# Minibinder variants against a glycolipid-binding protein

The target is a glycolipid-binding protein from *Anseongella ginsenosidimutans*, possibly a single domain of it.

Target sequence: MNAILHWKGCEYASRESCRITVSSECMEAVSTIEGSYRDIAYLVKYRILANSYWEVTGFSIESQINGEEHKIVLQSNGKGDWTTDGGRPIELFKGCIDIDISLTPFTNTLLIRRLDLSLGEASEIQVLYLDILNGETKPVRQKYTRMSPAQYLYENVPNNFEALITVDSDGLVIDYPELFKRT

Starting binder sequence: VSRDGLSNEEFQDRIYNLAIRLIQKALSSGDREASDEYIDASDEAARIVREHPDPNDEAAAKLLRFALSLLNR

All structures and binding outcomes here come from computer prediction, not from measurement.

## Ala19→Ile

Ala19, in the binder's first helix, rests against the target's Leu92. The edit is computed to be favorable, and this variant replaces the starting design as the template, the best design so far and the base for further edits.

Ile19 touches the same leucine, and its larger, branched side chain probably covers that nonpolar surface better. In the binder's second helix, Asp43 trades its contacts with the target's Glu91 for a salt bridge to the target's Arg88.

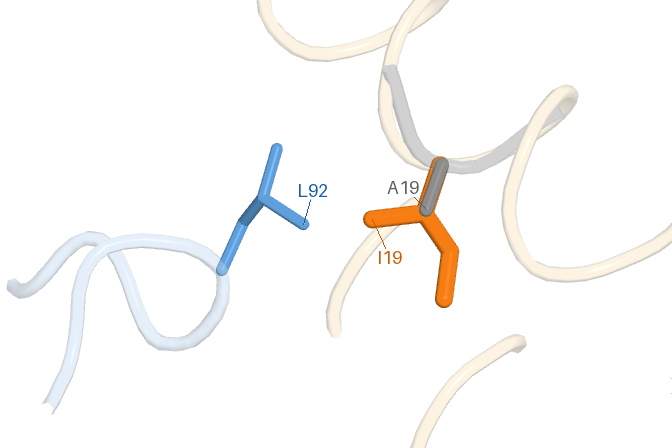
Ala19→Ile beside the target's Leu92, with the old side chain in gray, the new one in orange and target residues in blue. Here and below, any dashes link polar atoms that lie close in one sampled model; the description keeps to bonds found in a majority of the models.

## Tyr16→Phe + Ile20→Val + Ile23→Lys + Leu27→Phe

These edits run along the binder's first helix. Tyr16 and Ile20 touch the target's Leu92, Ile23 lies against its Ile90, Leu92 and Phe93, and Leu27 meets its Phe93 and Thr137.

The variant is far inferior by the score, and the model cannot place it reliably on the target. Lys23 is a plausible cause because it brings a charge into a hydrophobic cluster, though the four edits cannot be separated here.

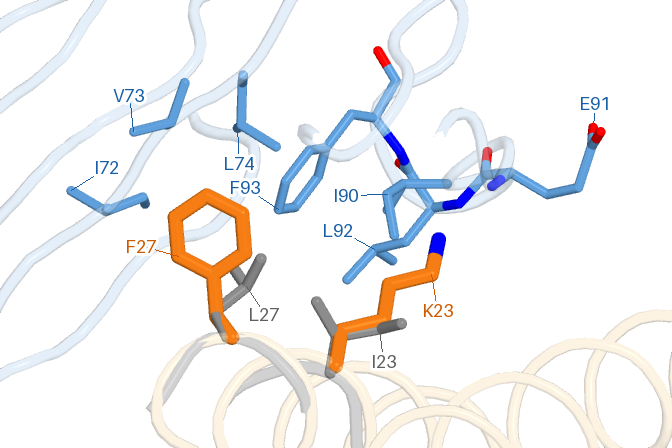
Leu27→Phe and Ile23→Lys, laid onto the template's pose near the target's Ile72, Leu74, Ile90, Leu92 and Phe93.

## Ile39→Tyr

Ile39, in the binder's second helix, leans on the target's Arg88. This single edit is computed to be strongly unfavorable and leaves no dependable binding pose. The long, rigid tyrosine may not fit a space that suits a compact aliphatic side chain.

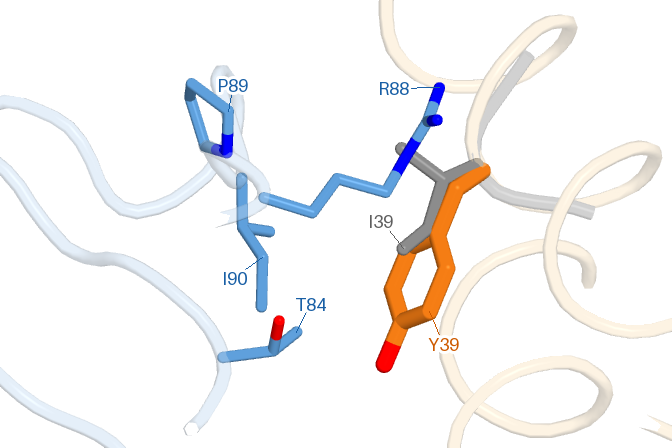
Ile39→Tyr with the target's Thr84, Arg88, Pro89 and Ile90.

## Ile20→Val

The binder's Ile20 contacts the target's Leu92. Shortening it to valine is neutral by the score, so the template keeps isoleucine. Val20 still reaches the leucine, which suggests that the extra carbon matters little and that this edit alone does not explain the earlier four-edit result.

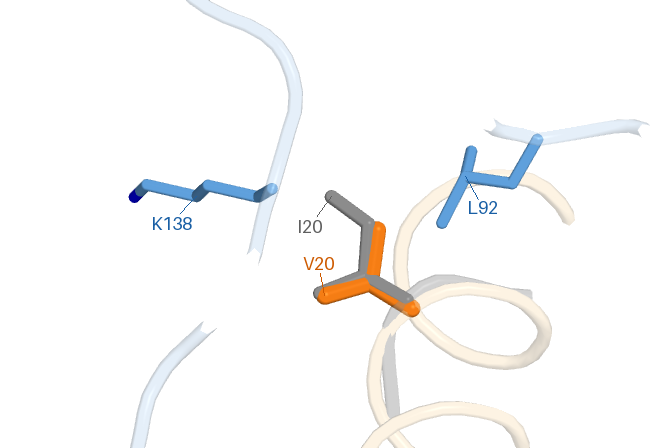
Ile20→Val with the target's Leu92 and Lys138.

## Leu27→Asp + Asp36→Glu + Ile39→Gln

The binder's Leu27 touches the target's Phe93 and Thr137. Its Asp36 forms a salt bridge with the target's Arg88, which Ile39 also contacts.

Together the edits are computed to be highly unfavorable, and the docking becomes uncertain. Glu36 keeps the negative charge, so the likelier problem is the replacement of two hydrophobic side chains with polar ones, which are costly to remove from water.

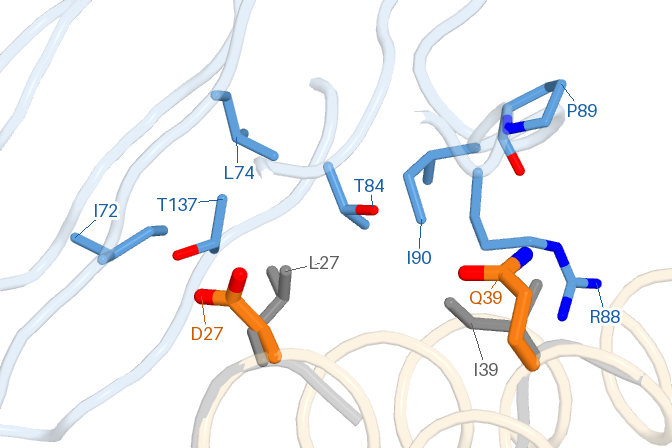
Leu27→Asp and Ile39→Gln, laid onto the template's pose near the target's Ile72, Leu74, Arg88, Ile90 and Thr137.

## Arg3→Val + Leu27→Phe + Asp43→Asn

Arg3 sits in a binder loop with no lasting target contact. Leu27 touches the target's Phe93 and Thr137, and Asp43 pairs with its Arg88. The variant is superior by the score and becomes the template.

Phe27 spreads over the target's Ile72, Leu74, Ile90, Phe93 and Thr137, a largely nonpolar patch well suited to an aromatic ring. Asn43 gives up the salt bridge, lies against the target's Glu91, and hydrogen-bonds to the backbone of Pro89 and Glu91. Unlike aspartate, its amide can donate hydrogen bonds and carries no charge to repel the glutamate. Val3 stays off the interface, while the binder's Tyr16 and Gln24 gain hydrogen bonds to the target backbone at Pro139 and Asn134, respectively.

Phe27 and Asn43 probably both contribute, though neither is tested alone. Phe27 also appeared alongside Lys23, so the ring is unlikely to have been that variant's problem.

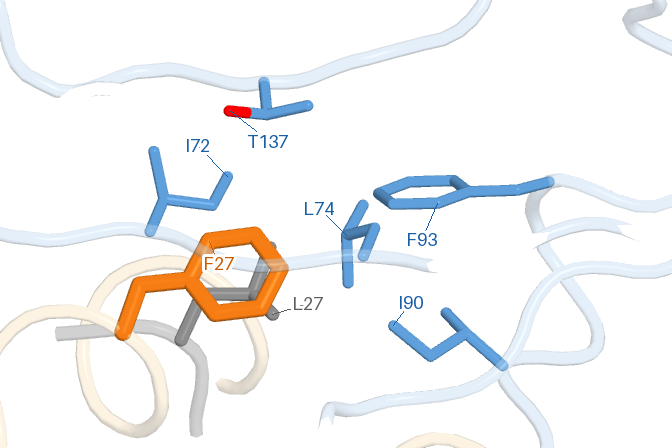
Leu27→Phe among the target's Ile72, Leu74, Ile90, Phe93 and Thr137.

## Lys25→Arg + Ser28→Arg + Ala46→Val + Arg47→Ile

Of these binder residues, Lys25 and Ser28 in the first helix and Arg47 in the second have no persistent target contact. Ala46 only grazes the target's Glu91. The set is computed to be favorable, and all four edits pass into the template.

Val46 settles against the target's Glu91 and Leu92, and Arg28 brushes its Asn134. Arg25 and Ile47 make no regular contact. The binder's Arg50 gains a hydrogen bond to the Glu91 backbone, while Tyr16 loses its bond to the target's Pro139. Fuller packing by Val46 is a reasonable explanation, but it is not isolated from the other edits.

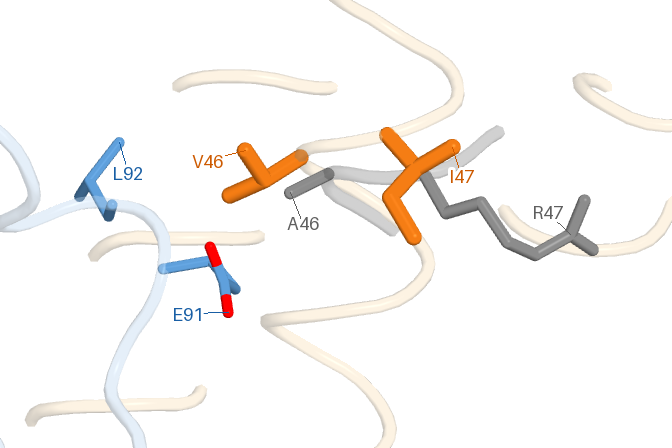
Ala46→Val and Arg47→Ile beside the target's Glu91 and Leu92.

## Tyr16→Phe + Ile19→Ala + Arg28→Phe

The binder's Tyr16 and Ile19 both rest on the target's Leu92, and Arg28 lightly touches its Asn134. By the score, this variant is inferior to the template.

Phe16 and Ala19 still meet Leu92, and Phe28 finds the target's His70 and Gly135. In the binder's second helix, Ile39 loses its packing against the target's Ile90, and Asp40 its packing against Arg88. Undoing the favorable Ala19→Ile edit probably accounts for part of the decline.

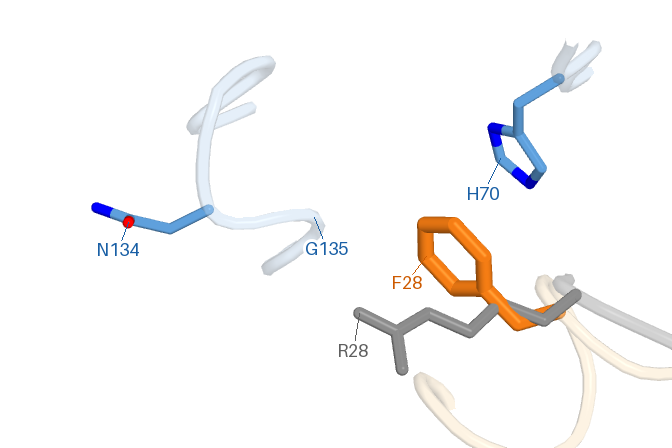
Arg28→Phe with the target's His70, Asn134 and Gly135.

## Tyr16→Phe + Arg28→Phe + Asp40→Glu + Arg50→Ile

In the template, Tyr16 touches the target's Leu92 and Arg28 skims its Asn134. Asp40 is salt-bridged to the target's Arg88, and Arg50 hydrogen-bonds to its Glu91 backbone. The combination is computed to be unfavorable and is not kept.

Phe16 reaches the target's Leu92 and Pro139, and Phe28 again meets its His70 and Gly135. However, Glu40 makes only marginal contact with Arg88 despite keeping the charge, and Ile50 comes away from the target. The lost polar interactions may outweigh the added aromatic packing.

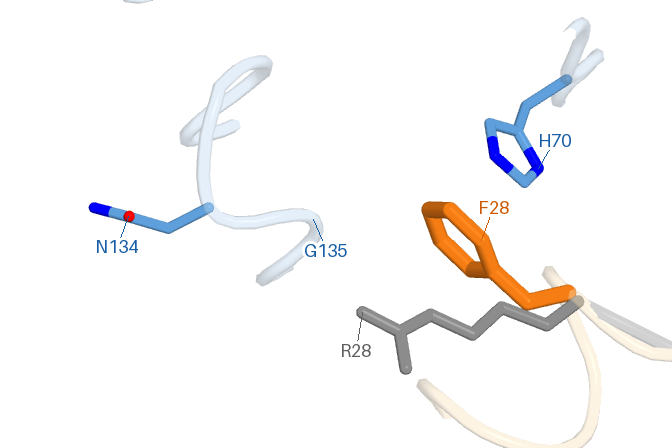
Arg28→Phe near the target's His70, Asn134 and Gly135.

## Ile20→Leu + Ile39→Ala + Val46→His + Arg50→Tyr

The binder's Ile20 now lies against the target's Glu136 and Lys138, and Ile39 against its Arg88 and Ile90. Val46 covers the target's Glu91 and Leu92, while Arg50 bonds to the Glu91 backbone.

The score puts this variant far below the template, with no trustworthy pose. Ala39 may leave a gap, and His46 and Tyr50 may crowd the target near Glu91, but the individual effects are unknown.

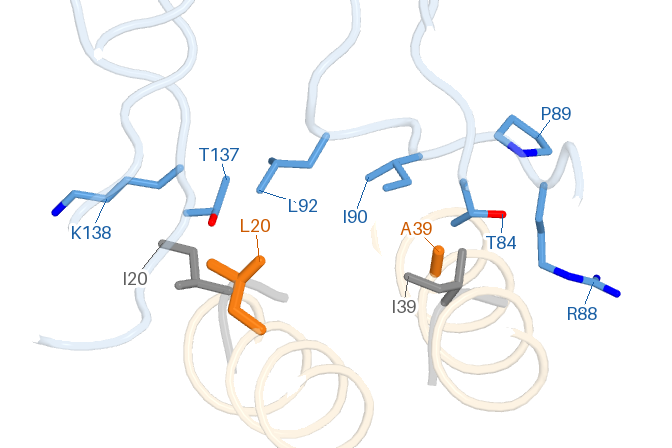
Ile20→Leu and Ile39→Ala, laid onto the template's pose near the target's Arg88, Ile90, Leu92 and Lys138.

## Ala60→Gly

Ala60 belongs to the binder's third helix and has no regular contact with the target. The edit is computed to be unfavorable, so alanine stays.

Gly60 is likewise off the interface. The binder's Arg50 loses its hydrogen bond to the target's Glu91 backbone, and Arg28 gains one to the Asn134 backbone. This exchange does not clearly explain the result. Glycine tends to destabilize helices and may loosen the binder's fold.

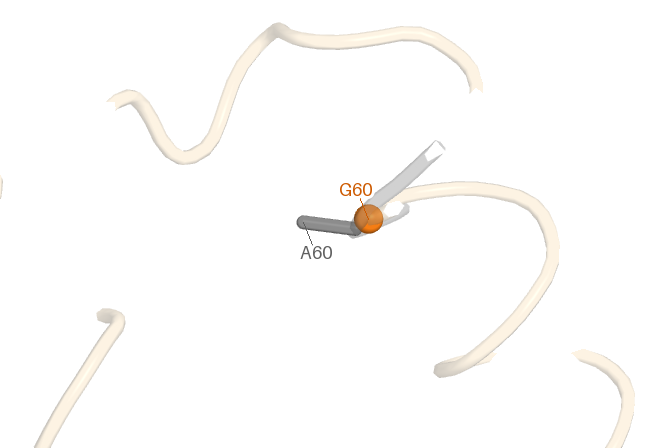
Ala60→Gly, with no target residue close enough to be drawn.

## Phe27→Lys + Asp40→Glu + Asn43→Gln

The binder's Phe27 covers the target patch around Ile72, Leu74 and Phe93. Asp40 pairs with the target's Arg88, and Asn43 bonds to the backbone of its Pro89 and Glu91.

This variant is greatly inferior by the score and has no well-defined position on the target. As with Asp27, a charge on the hydrophobic patch is a likely cause. The longer Glu40 and Gln43 may also misplace their polar groups.

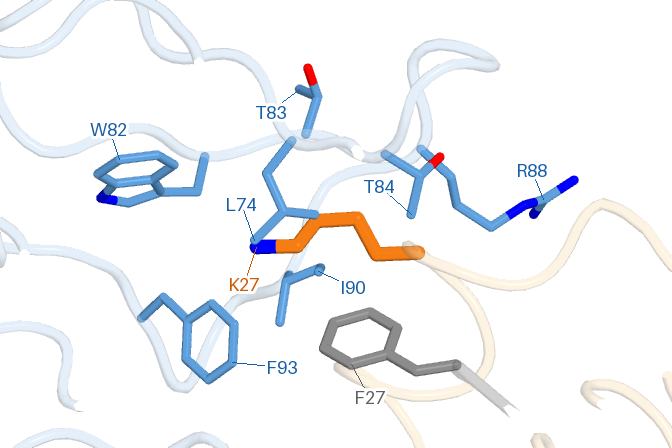
Phe27→Lys, laid onto the template's pose near the target's Leu74, Trp82, Ile90 and Phe93.

## Ile23→Thr + Asp36→Gly + Arg50→Lys

The binder's Ile23 nestles against the target's Ile90, Leu92 and Phe93. Asp36 is salt-bridged to the target's Arg88, and Arg50 bonds to its Glu91 backbone. The edits are computed to be unfavorable and are dropped.

Thr23 keeps Leu92 and Phe93 but no longer reaches Ile90. Gly36 hardly meets Arg88, and Lys50 holds no stable contact. The binder's Ile39 also loses the target's Ile90, and Gln24 its bond to the target's Asn134. Each edit removes an interaction, so the cost may be shared.

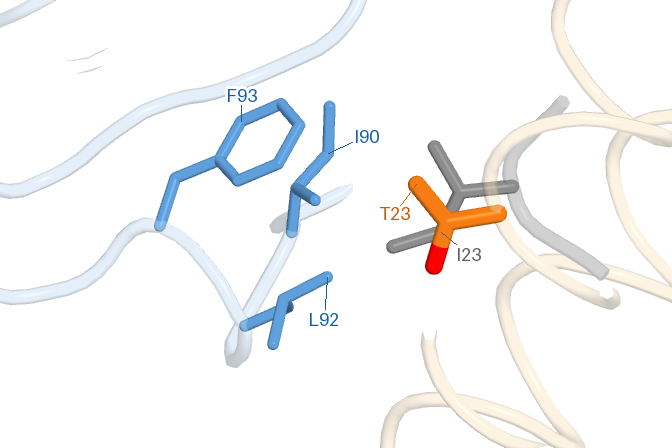
Ile23→Thr with the target's Ile90, Leu92 and Phe93.

## Ile23→Thr + Gln24→Asp + Ile39→Arg

The binder's Ile23 contacts the target's Ile90, Leu92 and Phe93, and Ile39 its Arg88 and Ile90. Gln24 hydrogen-bonds to the target backbone at Asn134 and Gly135.

The result is computed to be very unfavorable, and no reliable complex emerges. Thr23 allowed a pose in the preceding variant, which points toward the other edits. Arg39 would put a positive charge beside the target's Arg88, and Asp24 cannot donate hydrogen bonds as glutamine does.

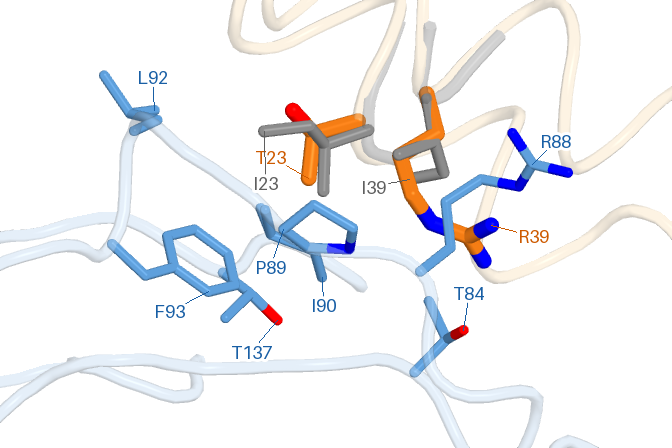
Ile23→Thr and Ile39→Arg, laid onto the template's pose near the target's Arg88, Ile90, Leu92 and Phe93.

## Gln24→Arg

The binder's Gln24 lies on the target's Gly135 and bonds to the backbone there and at Asn134. With arginine the score is essentially unchanged, and the template stands. Arg24 only skims those residues, so the glutamine's hydrogen bonds appear to be dispensable.

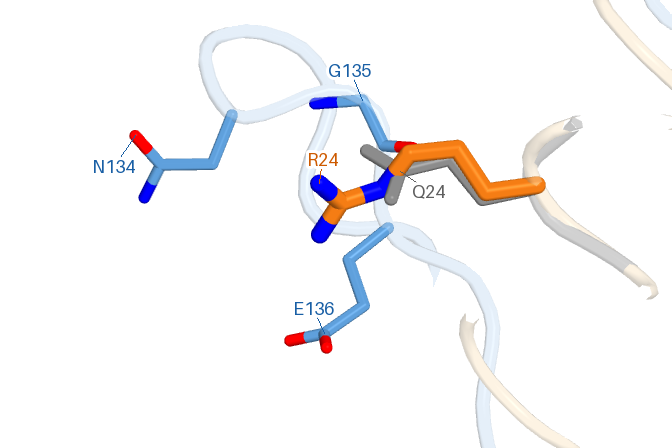
Gln24→Arg with the target's Asn134, Gly135 and Glu136.

## Asp36→His

The binder's Asp36 contacts the target's Arg88 and forms a salt bridge with it. The edit is computed to be about neutral and is not adopted. His36 still lies against the arginine and hydrogen-bonds to it, suggesting that a polar partner can serve here without a negative charge.

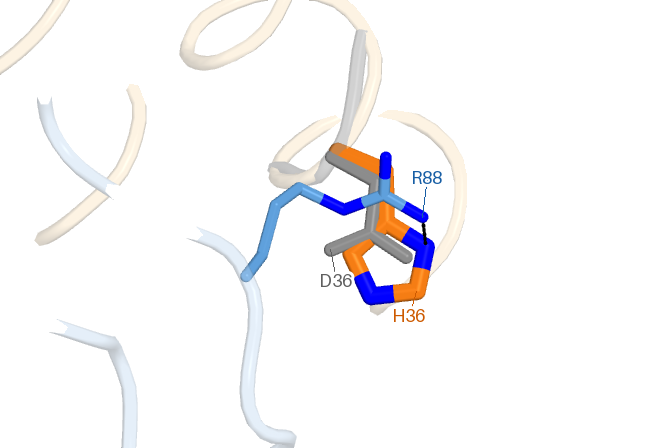
Asp36→His beside the target's Arg88.

## Ile19→Ala + Phe27→Leu + Asn43→Asp + Val46→Ala

These edits restore four of the binder's starting residues. Ile19 touches the target's Leu92, Phe27 covers its hydrophobic patch, Asn43 bonds to its Pro89 and Glu91 backbone, and Val46 meets its Glu91 and Leu92. The variant is inferior by the score.

Leu27 only brushes the target's His70, Ile72, Leu74 and Thr137, and Asp43 keeps the Glu91 bond but loses the one to Pro89. Both alanines retain their partners with less surface to offer. The decline supports the value of the template's four residues as a group, without ranking them.

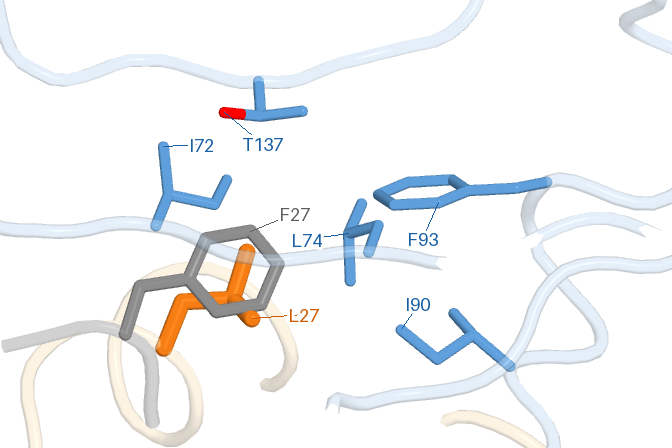
Phe27→Leu among the target's Ile72, Leu74, Ile90, Phe93 and Thr137.

## Final design

The best design carries Arg3→Val + Ala19→Ile + Lys25→Arg + Leu27→Phe + Ser28→Arg + Asp43→Asn + Ala46→Val + Arg47→Ile. It is far superior to the starting design by the score, and its interface is predicted with confidence.

Final binder sequence: VSVDGLSNEEFQDRIYNLIIRLIQRAFRSGDREASDEYIDASNEAVIIVREHPDPNDEAAAKLLRFALSLLNR

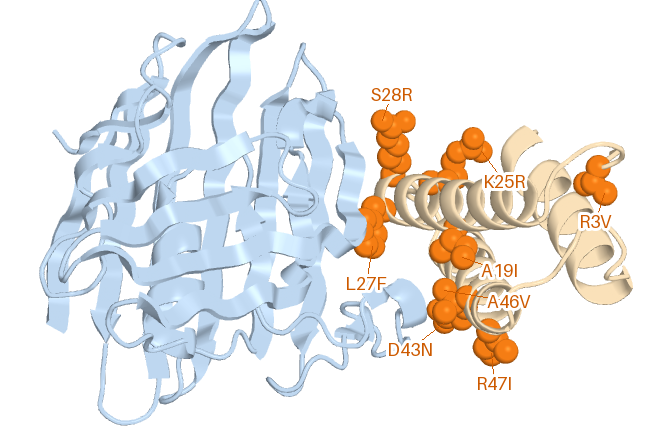
The final complex, with the target in pale blue, the binder in pale orange and side chains that differ from the start as orange spheres.

## What the predictions favor for this target

The predictions favor hydrophobic coverage of the target's Ile90, Leu92 and Phe93, extending to Ile72 and Leu74. The binder supplies it with Ile19, Ile23, an aromatic Phe27 and Val46, with Tyr16 also resting on Leu92. Position 39 appears to need a compact aliphatic side chain against the target's Arg88 and Ile90. Every variant that replaces this isoleucine is strongly unfavorable, although only tyrosine is tested alone.

Around that core, the favored design meets the target's Arg88 with Asp40 and Asp36, where histidine also serves. Its Asn43 and Arg50 hydrogen-bond to the target backbone at Glu91, and Asn43 also at Pro89. There is some latitude at binder position 20, where valine is neutral in an earlier template, and at 24, where arginine is neutral.

The predictions argue against charged or polar side chains at binder positions 23, 27 and 39, shrinking Ile19, and glycine at position 60. Lengthening Asp40 or replacing Arg50 also looks unpromising, although those edits, like the ones at 23 and 27, occur only in combination with others.